# Point Mutations in a Nanobody Against a Helix-Turn-Helix Type 11 Domain-Containing Protein

The target is a helix-turn-helix type 11 domain-containing protein, shown here as a sequence that may be one domain of it.

Target sequence: MDLKGNDKRIYSLIGVGIEKAITARHIAQQTNLDKRTVRECVRRLIIKHKIPIIGNRKGNHKGYFIPANHSELMAGIGALEKQIEEEKKRLEVLLEAEV

Starting nanobody, numbered sequentially along the chain: QVQLQESGGGLVQAGGSLTLSCAVSGLTSSVFVMGWFRQAPGKEREFVAAIDLLVGSTYYTDSVKGRFTISRDNAKNTVFLQMNSLKPEDTAVYYCAAITRPVKEKPNALGMYKYWGQGTQVTVSS

Every structure and every outcome described here is computed, not measured in a laboratory.

## 1. Proline 102 to arginine

The first mutant changes proline 102 to arginine, and predicted affinity falls sharply, so the starting nanobody remains the best design so far. Pro102 sits in the third complementarity-determining region (CDR3), where it rests against the target's Pro52 and Ile66. With arginine there, the model no longer settles on a reliable placement of the nanobody. A likely reason is charge: a small nonpolar side chain that suits nonpolar neighbors gives way to a long, positively charged one.

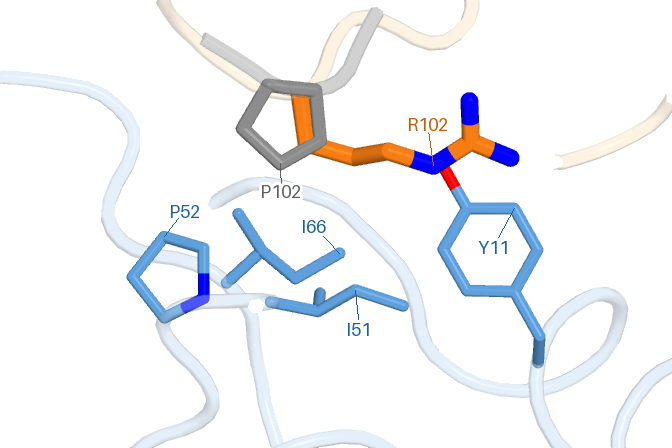
Proline 102 to arginine, with the old side chain in gray, the new one in orange and the target's Tyr11, Ile51, Pro52 and Ile66 in blue; the mutant is laid onto the earlier design's pose. Each close-up shows one of several predicted models, with close polar atoms joined by dashes; the discussion ignores those that don't recur across predictions.

## 2. Serine 29 to arginine and proline 102 to leucine

This mutant carries two mutations, serine 29 to arginine in CDR1 and proline 102 to leucine in CDR3. Predicted affinity drops steeply, and the starting nanobody is kept. Ser29 has only a marginal contact with the target's Lys50, while Pro102 lies against the target's Pro52 and Ile66. Neither contact can be traced in the mutant, because its modelled placement is unreliable. Arginine 29 would bring positive charge toward a lysine, which may be unfavorable, but leucine 102 could equally be at fault. The pair cannot be separated.

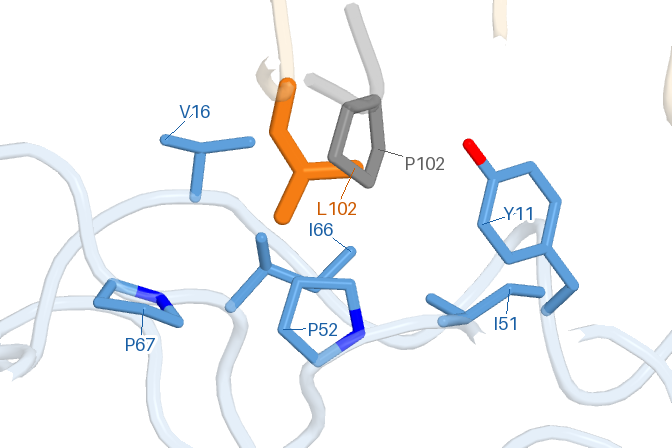
Proline 102 to leucine, laid onto the earlier design's pose, with the target's Tyr11, Val16, Ile51, Pro52, Ile66 and Pro67.

## 3. Valine 55 to methionine

Here valine 55 becomes methionine. Predicted affinity rises, and this mutant becomes the best design so far. Residue 55 is in CDR2, where Val55 touches only the target's Tyr11, a helix residue. Met55 keeps that contact and adds another with the target's Lys8, to which the nanobody's own backbone at position 55 now also hydrogen-bonds. Methionine is longer than valine and still nonpolar, so the extra reach probably helps.

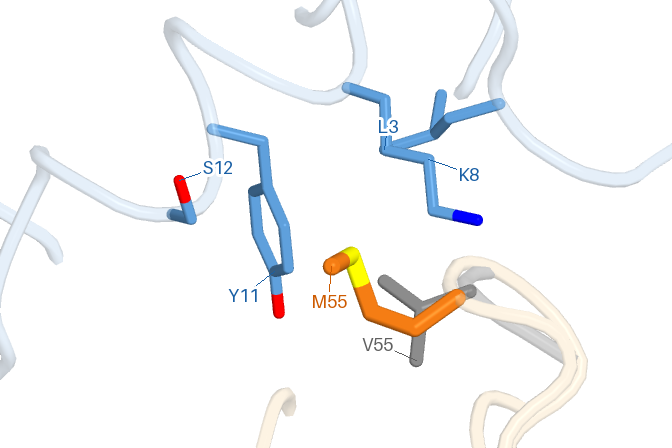
Valine 55 to methionine, with the target's Leu3, Lys8, Tyr11 and Ser12.

## 4. Methionine 55 to phenylalanine

Methionine 55 is now changed to phenylalanine, and predicted affinity falls by a large margin. The best design so far keeps Met55, with its contacts to the target's Lys8 and Tyr11 and its backbone hydrogen bond to Lys8. The phenylalanine mutant has no dependable modelled placement, so its contacts cannot be compared. Both side chains are nonpolar, which suggests that shape matters: the aromatic ring is bulkier and more rigid than methionine's flexible chain.

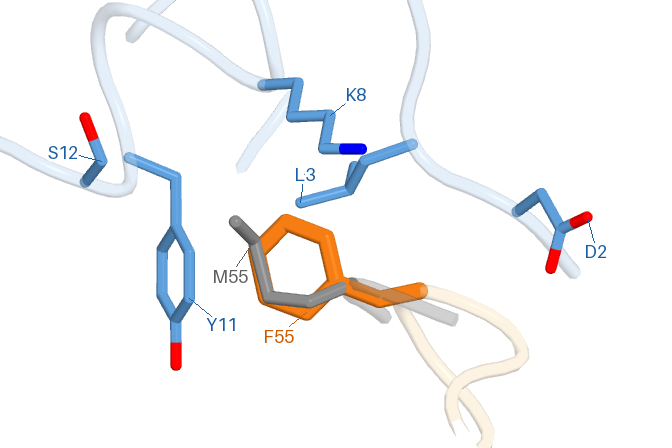
Methionine 55 to phenylalanine, with the target's Asp2, Leu3, Lys8, Tyr11 and Ser12.

## 5. Serine 29 to threonine and serine 30 to threonine

Two neighboring CDR1 residues change together: serine 29 to threonine and serine 30 to threonine. Predicted affinity rises, and the double mutant becomes the best design so far. Before the change, Ser29 grazes the target's Lys50 and Ser30 has no lasting contact. Afterward Thr29 has none, while Thr30 rests against Lys50. Threonine's additional methyl group may provide that contact, but the two mutations are never tested apart, so neither can claim the gain.

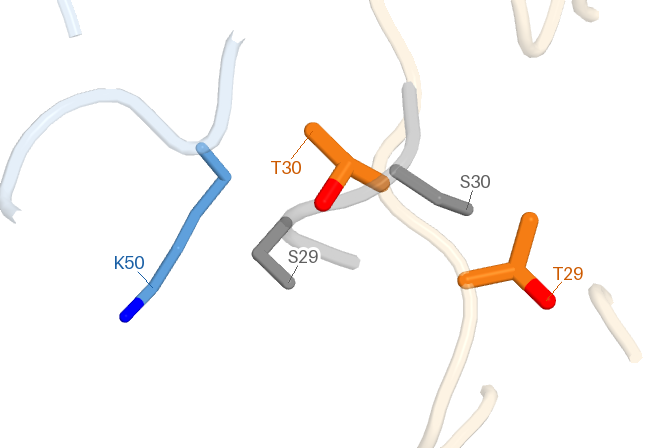
Serine 29 to threonine and serine 30 to threonine, with the target's Lys50.

## 6. Leucine 54 to glycine

Leucine 54 to glycine leaves predicted affinity essentially unchanged, and the best design so far stays in place. In CDR2, Leu54 touches the target's Leu3, Tyr11 and Ile51, and its backbone hydrogen-bonds to the backbone of Leu3. Glycine has no side chain to make those contacts, yet the backbone bond survives. Elsewhere on the nanobody, Phe32 gains contact with the target's Met1, Met55 with Ser12, and the Arg72 side chain hydrogen-bonds to Met1's backbone; Thr30 loses Lys50. These gains and losses may roughly cancel.

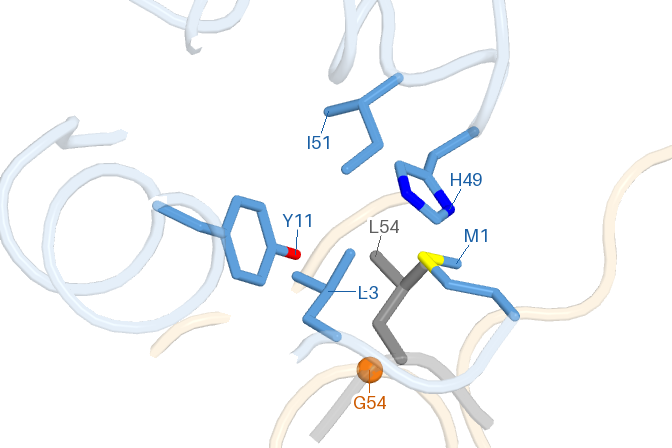
Leucine 54 to glycine, with the target's Met1, Leu3, Tyr11, His49 and Ile51.

## 7. Phenylalanine 32 to aspartate

Changing phenylalanine 32 to aspartate makes predicted affinity fall sharply, so the mutation is not carried forward. Phe32, in CDR1, lies against the target's Ile51, a loop residue. No trustworthy placement emerges for the aspartate mutant. The probable reason is that a small, negatively charged side chain cannot replace a large nonpolar ring beside isoleucine, even with the target's Lys50 next to it in sequence.

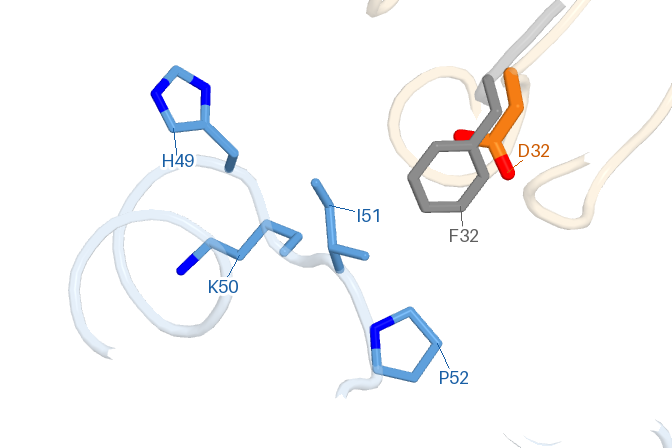
Phenylalanine 32 to aspartate, with the target's His49, Lys50, Ile51 and Pro52.

## 8. Leucine 54 to tryptophan

Leucine 54 to tryptophan lowers predicted affinity, though less severely than the aspartate at position 32, and Leu54 is retained. The backbone hydrogen bond to the target's Leu3 persists, as does side-chain contact with that residue. Trp54 gives up the target's Tyr11 and Ile51, however, and touches His49 instead. Tryptophan is much larger than leucine, and its bulk perhaps prevents it from keeping the original contacts.

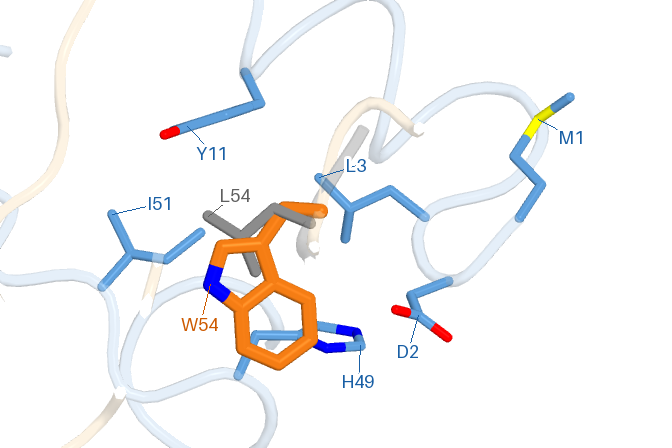
Leucine 54 to tryptophan, with the target's Met1, Asp2, Leu3, Tyr11, His49 and Ile51.

## 9. Phenylalanine 32 to valine

In this mutant phenylalanine 32 becomes valine, and predicted affinity again falls far below that of the best design so far, which is unchanged. Phe32's contact with the target's Ile51 disappears, and Val32 finds no lasting partner. Nearby, the nanobody's Thr30 also loses the target's Lys50. Valine is nonpolar, so polarity is not the difference here; it is probably too small to fill the space of the aromatic ring.

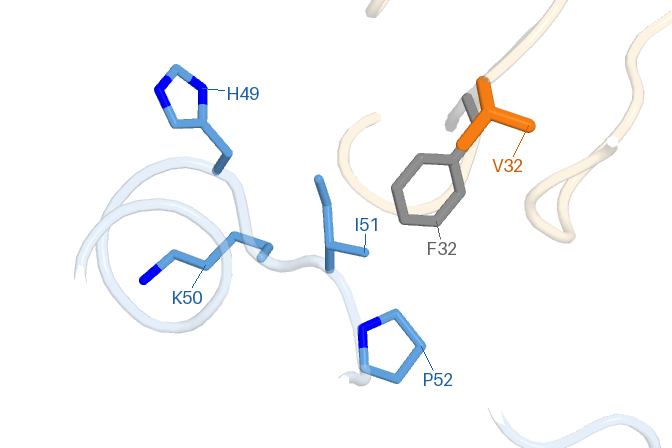
Phenylalanine 32 to valine, with the target's His49, Lys50, Ile51 and Pro52.

## 10. Phenylalanine 32 to glutamine

With phenylalanine 32 changed to glutamine, predicted affinity plunges, and Phe32 stays. Gln32 leaves the target's Ile51 and has only a fleeting contact with His49. Two other contacts go as well, Thr30 with the target's Lys50 and Leu54 with its Tyr11. The nanobody's Lys104 gains contact with the target's Val16, which evidently does not compensate. Glutamine is polar and lacks a ring, making it a poor match for isoleucine.

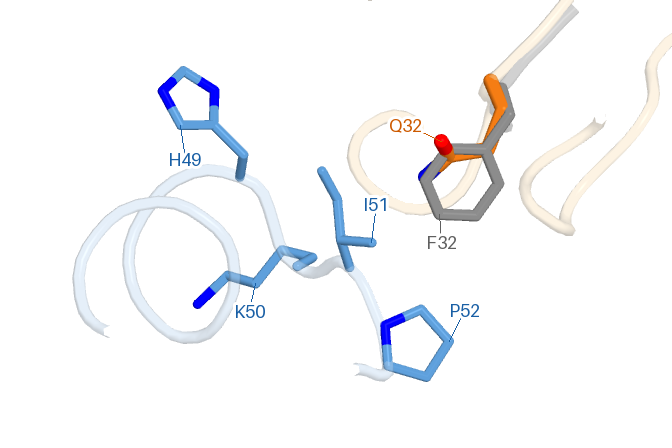
Phenylalanine 32 to glutamine, with the target's His49, Lys50, Ile51 and Pro52.

## 11. Leucine 53 to arginine and lysine 104 to threonine

Leucine 53 to arginine in CDR2 is combined with lysine 104 to threonine in CDR3. Predicted affinity falls heavily, and neither mutation is kept. Leu53 has only light contact with the target's Met1 and Asp2. Lys104 does more: its side chain hydrogen-bonds to the backbone of the target's Tyr11 and Ile14 and also lies against Tyr11. The mutant's placement is too uncertain to read. Threonine is shorter than lysine and uncharged, so losing those bonds is a plausible cause, but arginine 53 may contribute.

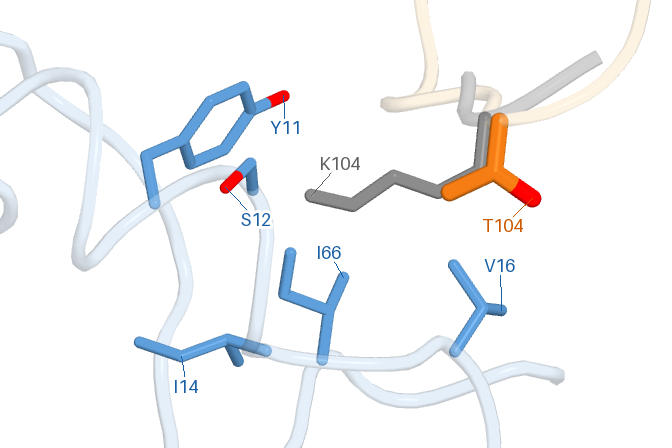
Lysine 104 to threonine, with the target's Tyr11, Ser12, Ile14, Val16 and Ile66.

## 12. Phenylalanine 32 to isoleucine and lysine 104 to arginine

Phenylalanine 32 to isoleucine is paired with lysine 104 to arginine, and predicted affinity falls sharply; the best design so far carries on without them. Arg104 preserves Lys104's side-chain hydrogen bonds to the backbone of the target's Tyr11 and Ile14, still touches Tyr11, and adds a hydrogen bond to that residue. Ile32, by contrast, has no steady contact, and Thr30 loses the target's Lys50. The contacts point toward position 32, where isoleucine lacks the aromatic ring, but the pair does not prove it.

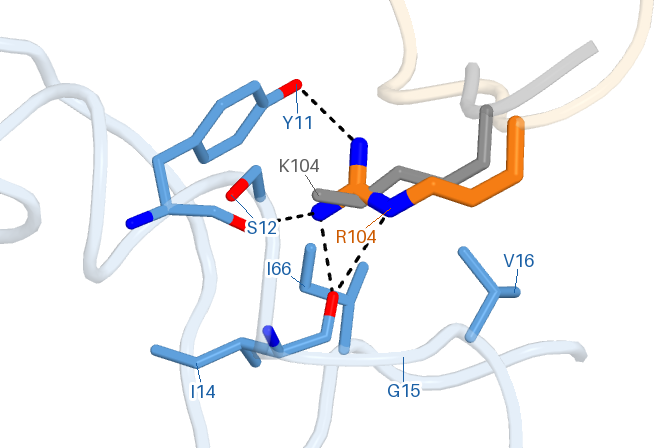
Lysine 104 to arginine, with the target's Tyr11, Ser12, Ile14, Gly15, Val16 and Ile66.

## 13. Proline 102 to arginine

Proline 102 to arginine returns, now in a nanobody that already has Thr29, Thr30 and Met55. Predicted affinity falls steeply once more, and Pro102 remains. It still lies against the target's Pro52 and Ile66, and the arginine mutant still lacks a credible placement. The changed background does not rescue the mutation, consistent with a charged side chain being unsuited to this nonpolar spot.

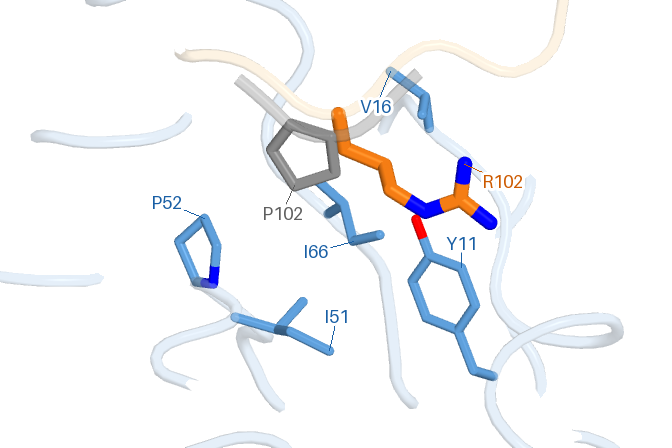
Proline 102 to arginine, laid onto the earlier design's pose, with the target's Tyr11, Val16, Ile51, Pro52 and Ile66.

## 14. Phenylalanine 32 to glutamate

Phenylalanine 32 to glutamate brings another large fall in predicted affinity, leaving the best design so far as it was. Phe32's contact with the target's Ile51 has no identifiable replacement, since the mutant's modelled placement is not reliable. Glutamate is longer than aspartate but carries the same negative charge, so added length does not appear to solve the mismatch with isoleucine.

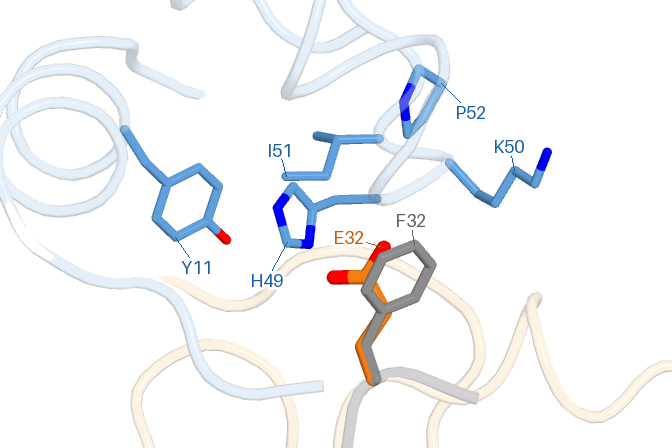
Phenylalanine 32 to glutamate, laid onto the earlier design's pose, with the target's Tyr11, His49, Lys50, Ile51 and Pro52.

## 15. Threonine 30 to glutamate and leucine 54 to phenylalanine

Threonine 30 to glutamate and leucine 54 to phenylalanine are made together. Predicted affinity falls, and both original residues stay. Glu30 loses contact with the target's Lys50, despite their opposite charges. Phe54 keeps all of Leu54's contacts and adds the target's Met1 and His49. Leu53 also gains a backbone hydrogen bond with the target's Asp2, and Met55 touches Ser12. The contacts do not explain the fall, and the two mutations cannot be judged separately.

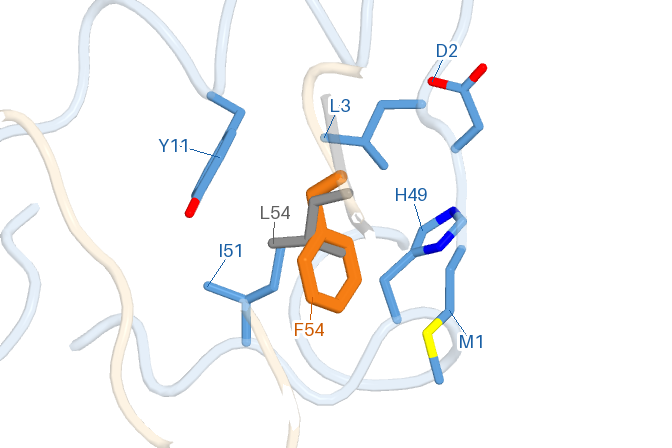
Leucine 54 to phenylalanine, with the target's Met1, Asp2, Leu3, Tyr11, His49 and Ile51.

## 16. Methionine 55 to tryptophan and lysine 104 to methionine

This double mutant has methionine 55 changed to tryptophan and lysine 104 to methionine. Predicted affinity falls sharply, and the best design so far keeps both Met55 and Lys104. The model offers no convincing placement. Tryptophan is bulky and rigid beside the target's Lys8 and Tyr11, while methionine 104 lacks the charged, hydrogen-bonding group of lysine. Either change could be harmful, and their shares remain unknown.

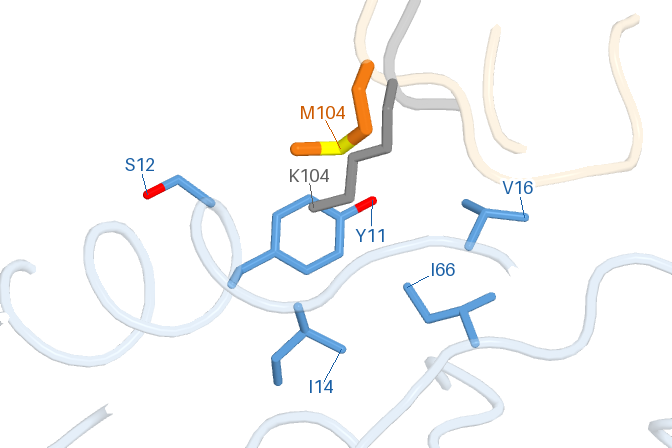
Lysine 104 to methionine, with the target's Tyr11, Ser12, Ile14, Val16 and Ile66.

## 17. Leucine 54 to proline

Leucine 54 to proline raises predicted affinity, and the mutant becomes the best design so far. Pro54 keeps the backbone hydrogen bond to the target's Leu3 and the contacts with Leu3 and Tyr11, exchanging Ile51 for Met1. Phe32 also reaches Met1, Met55 reaches Ser12, and the Arg72 side chain hydrogen-bonds to Met1's backbone. The glycine mutant shows those same three gains without improvement, so they are not a sufficient explanation. Proline's compact nonpolar side chain, absent in glycine, may make the difference.

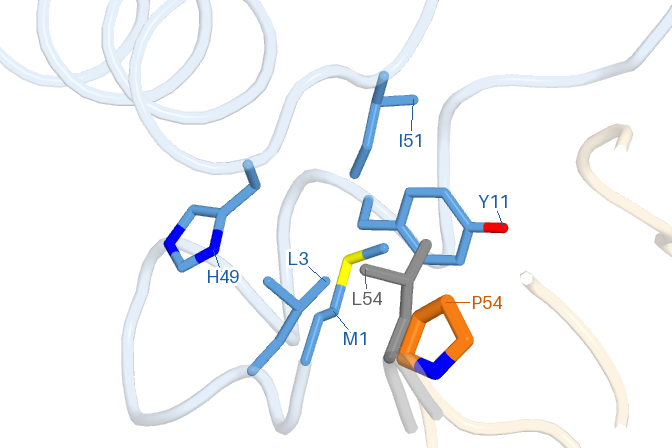
Leucine 54 to proline, with the target's Met1, Leu3, Tyr11, His49 and Ile51.

## The final design

The overall best design is the mutant with Thr29, Thr30, Pro54 and Met55, and its predicted affinity is far above that of the starting nanobody.

Final nanobody: QVQLQESGGGLVQAGGSLTLSCAVSGLTTTVFVMGWFRQAPGKEREFVAAIDLPMGSTYYTDSVKGRFTISRDNAKNTVFLQMNSLKPEDTAVYYCAAITRPVKEKPNALGMYKYWGQGTQVTVSS

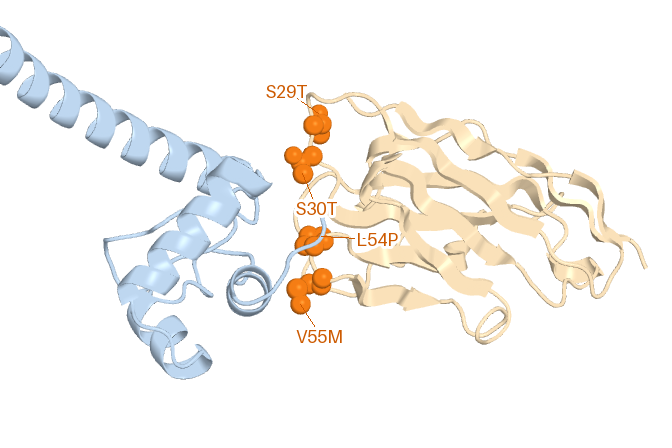
The whole final complex, with the target in pale blue, the nanobody in pale orange and the side chains that differ from the start as orange spheres.

## What this target wants from a binder

The predictions favor a mostly nonpolar surface on the nanobody, held in place by a few polar anchors. Position 32 needs phenylalanine beside the target's Ile51: aspartate, glutamate, glutamine and valine all fail badly in the predictions, and isoleucine does so alongside another mutation. Position 102 favors proline against the target's Pro52 and Ile66. Arginine is strongly disfavored there, while leucine is tested only in a pair.

In CDR2, position 55 favors a long, flexible nonpolar side chain. Methionine improves on valine near the target's Lys8 and Tyr11, whereas phenylalanine is poor and tryptophan is poor in combination. Position 54 tolerates glycine and favors proline, with the backbone bond to the target's Leu3 kept throughout. Tryptophan is worse there, and phenylalanine remains unresolved.

Lysine 104 appears valuable for its side-chain bonds to the backbone of the target's Tyr11 and Ile14, though every replacement comes with a second mutation. Arg72, never varied, forms a salt bridge with the target's Asp2 and is sensibly left alone. Threonines at 29 and 30 are favored as a pair, for reasons the contacts only partly show. The general caution is to avoid charge at positions 32 and 102, and rigid bulk at position 55.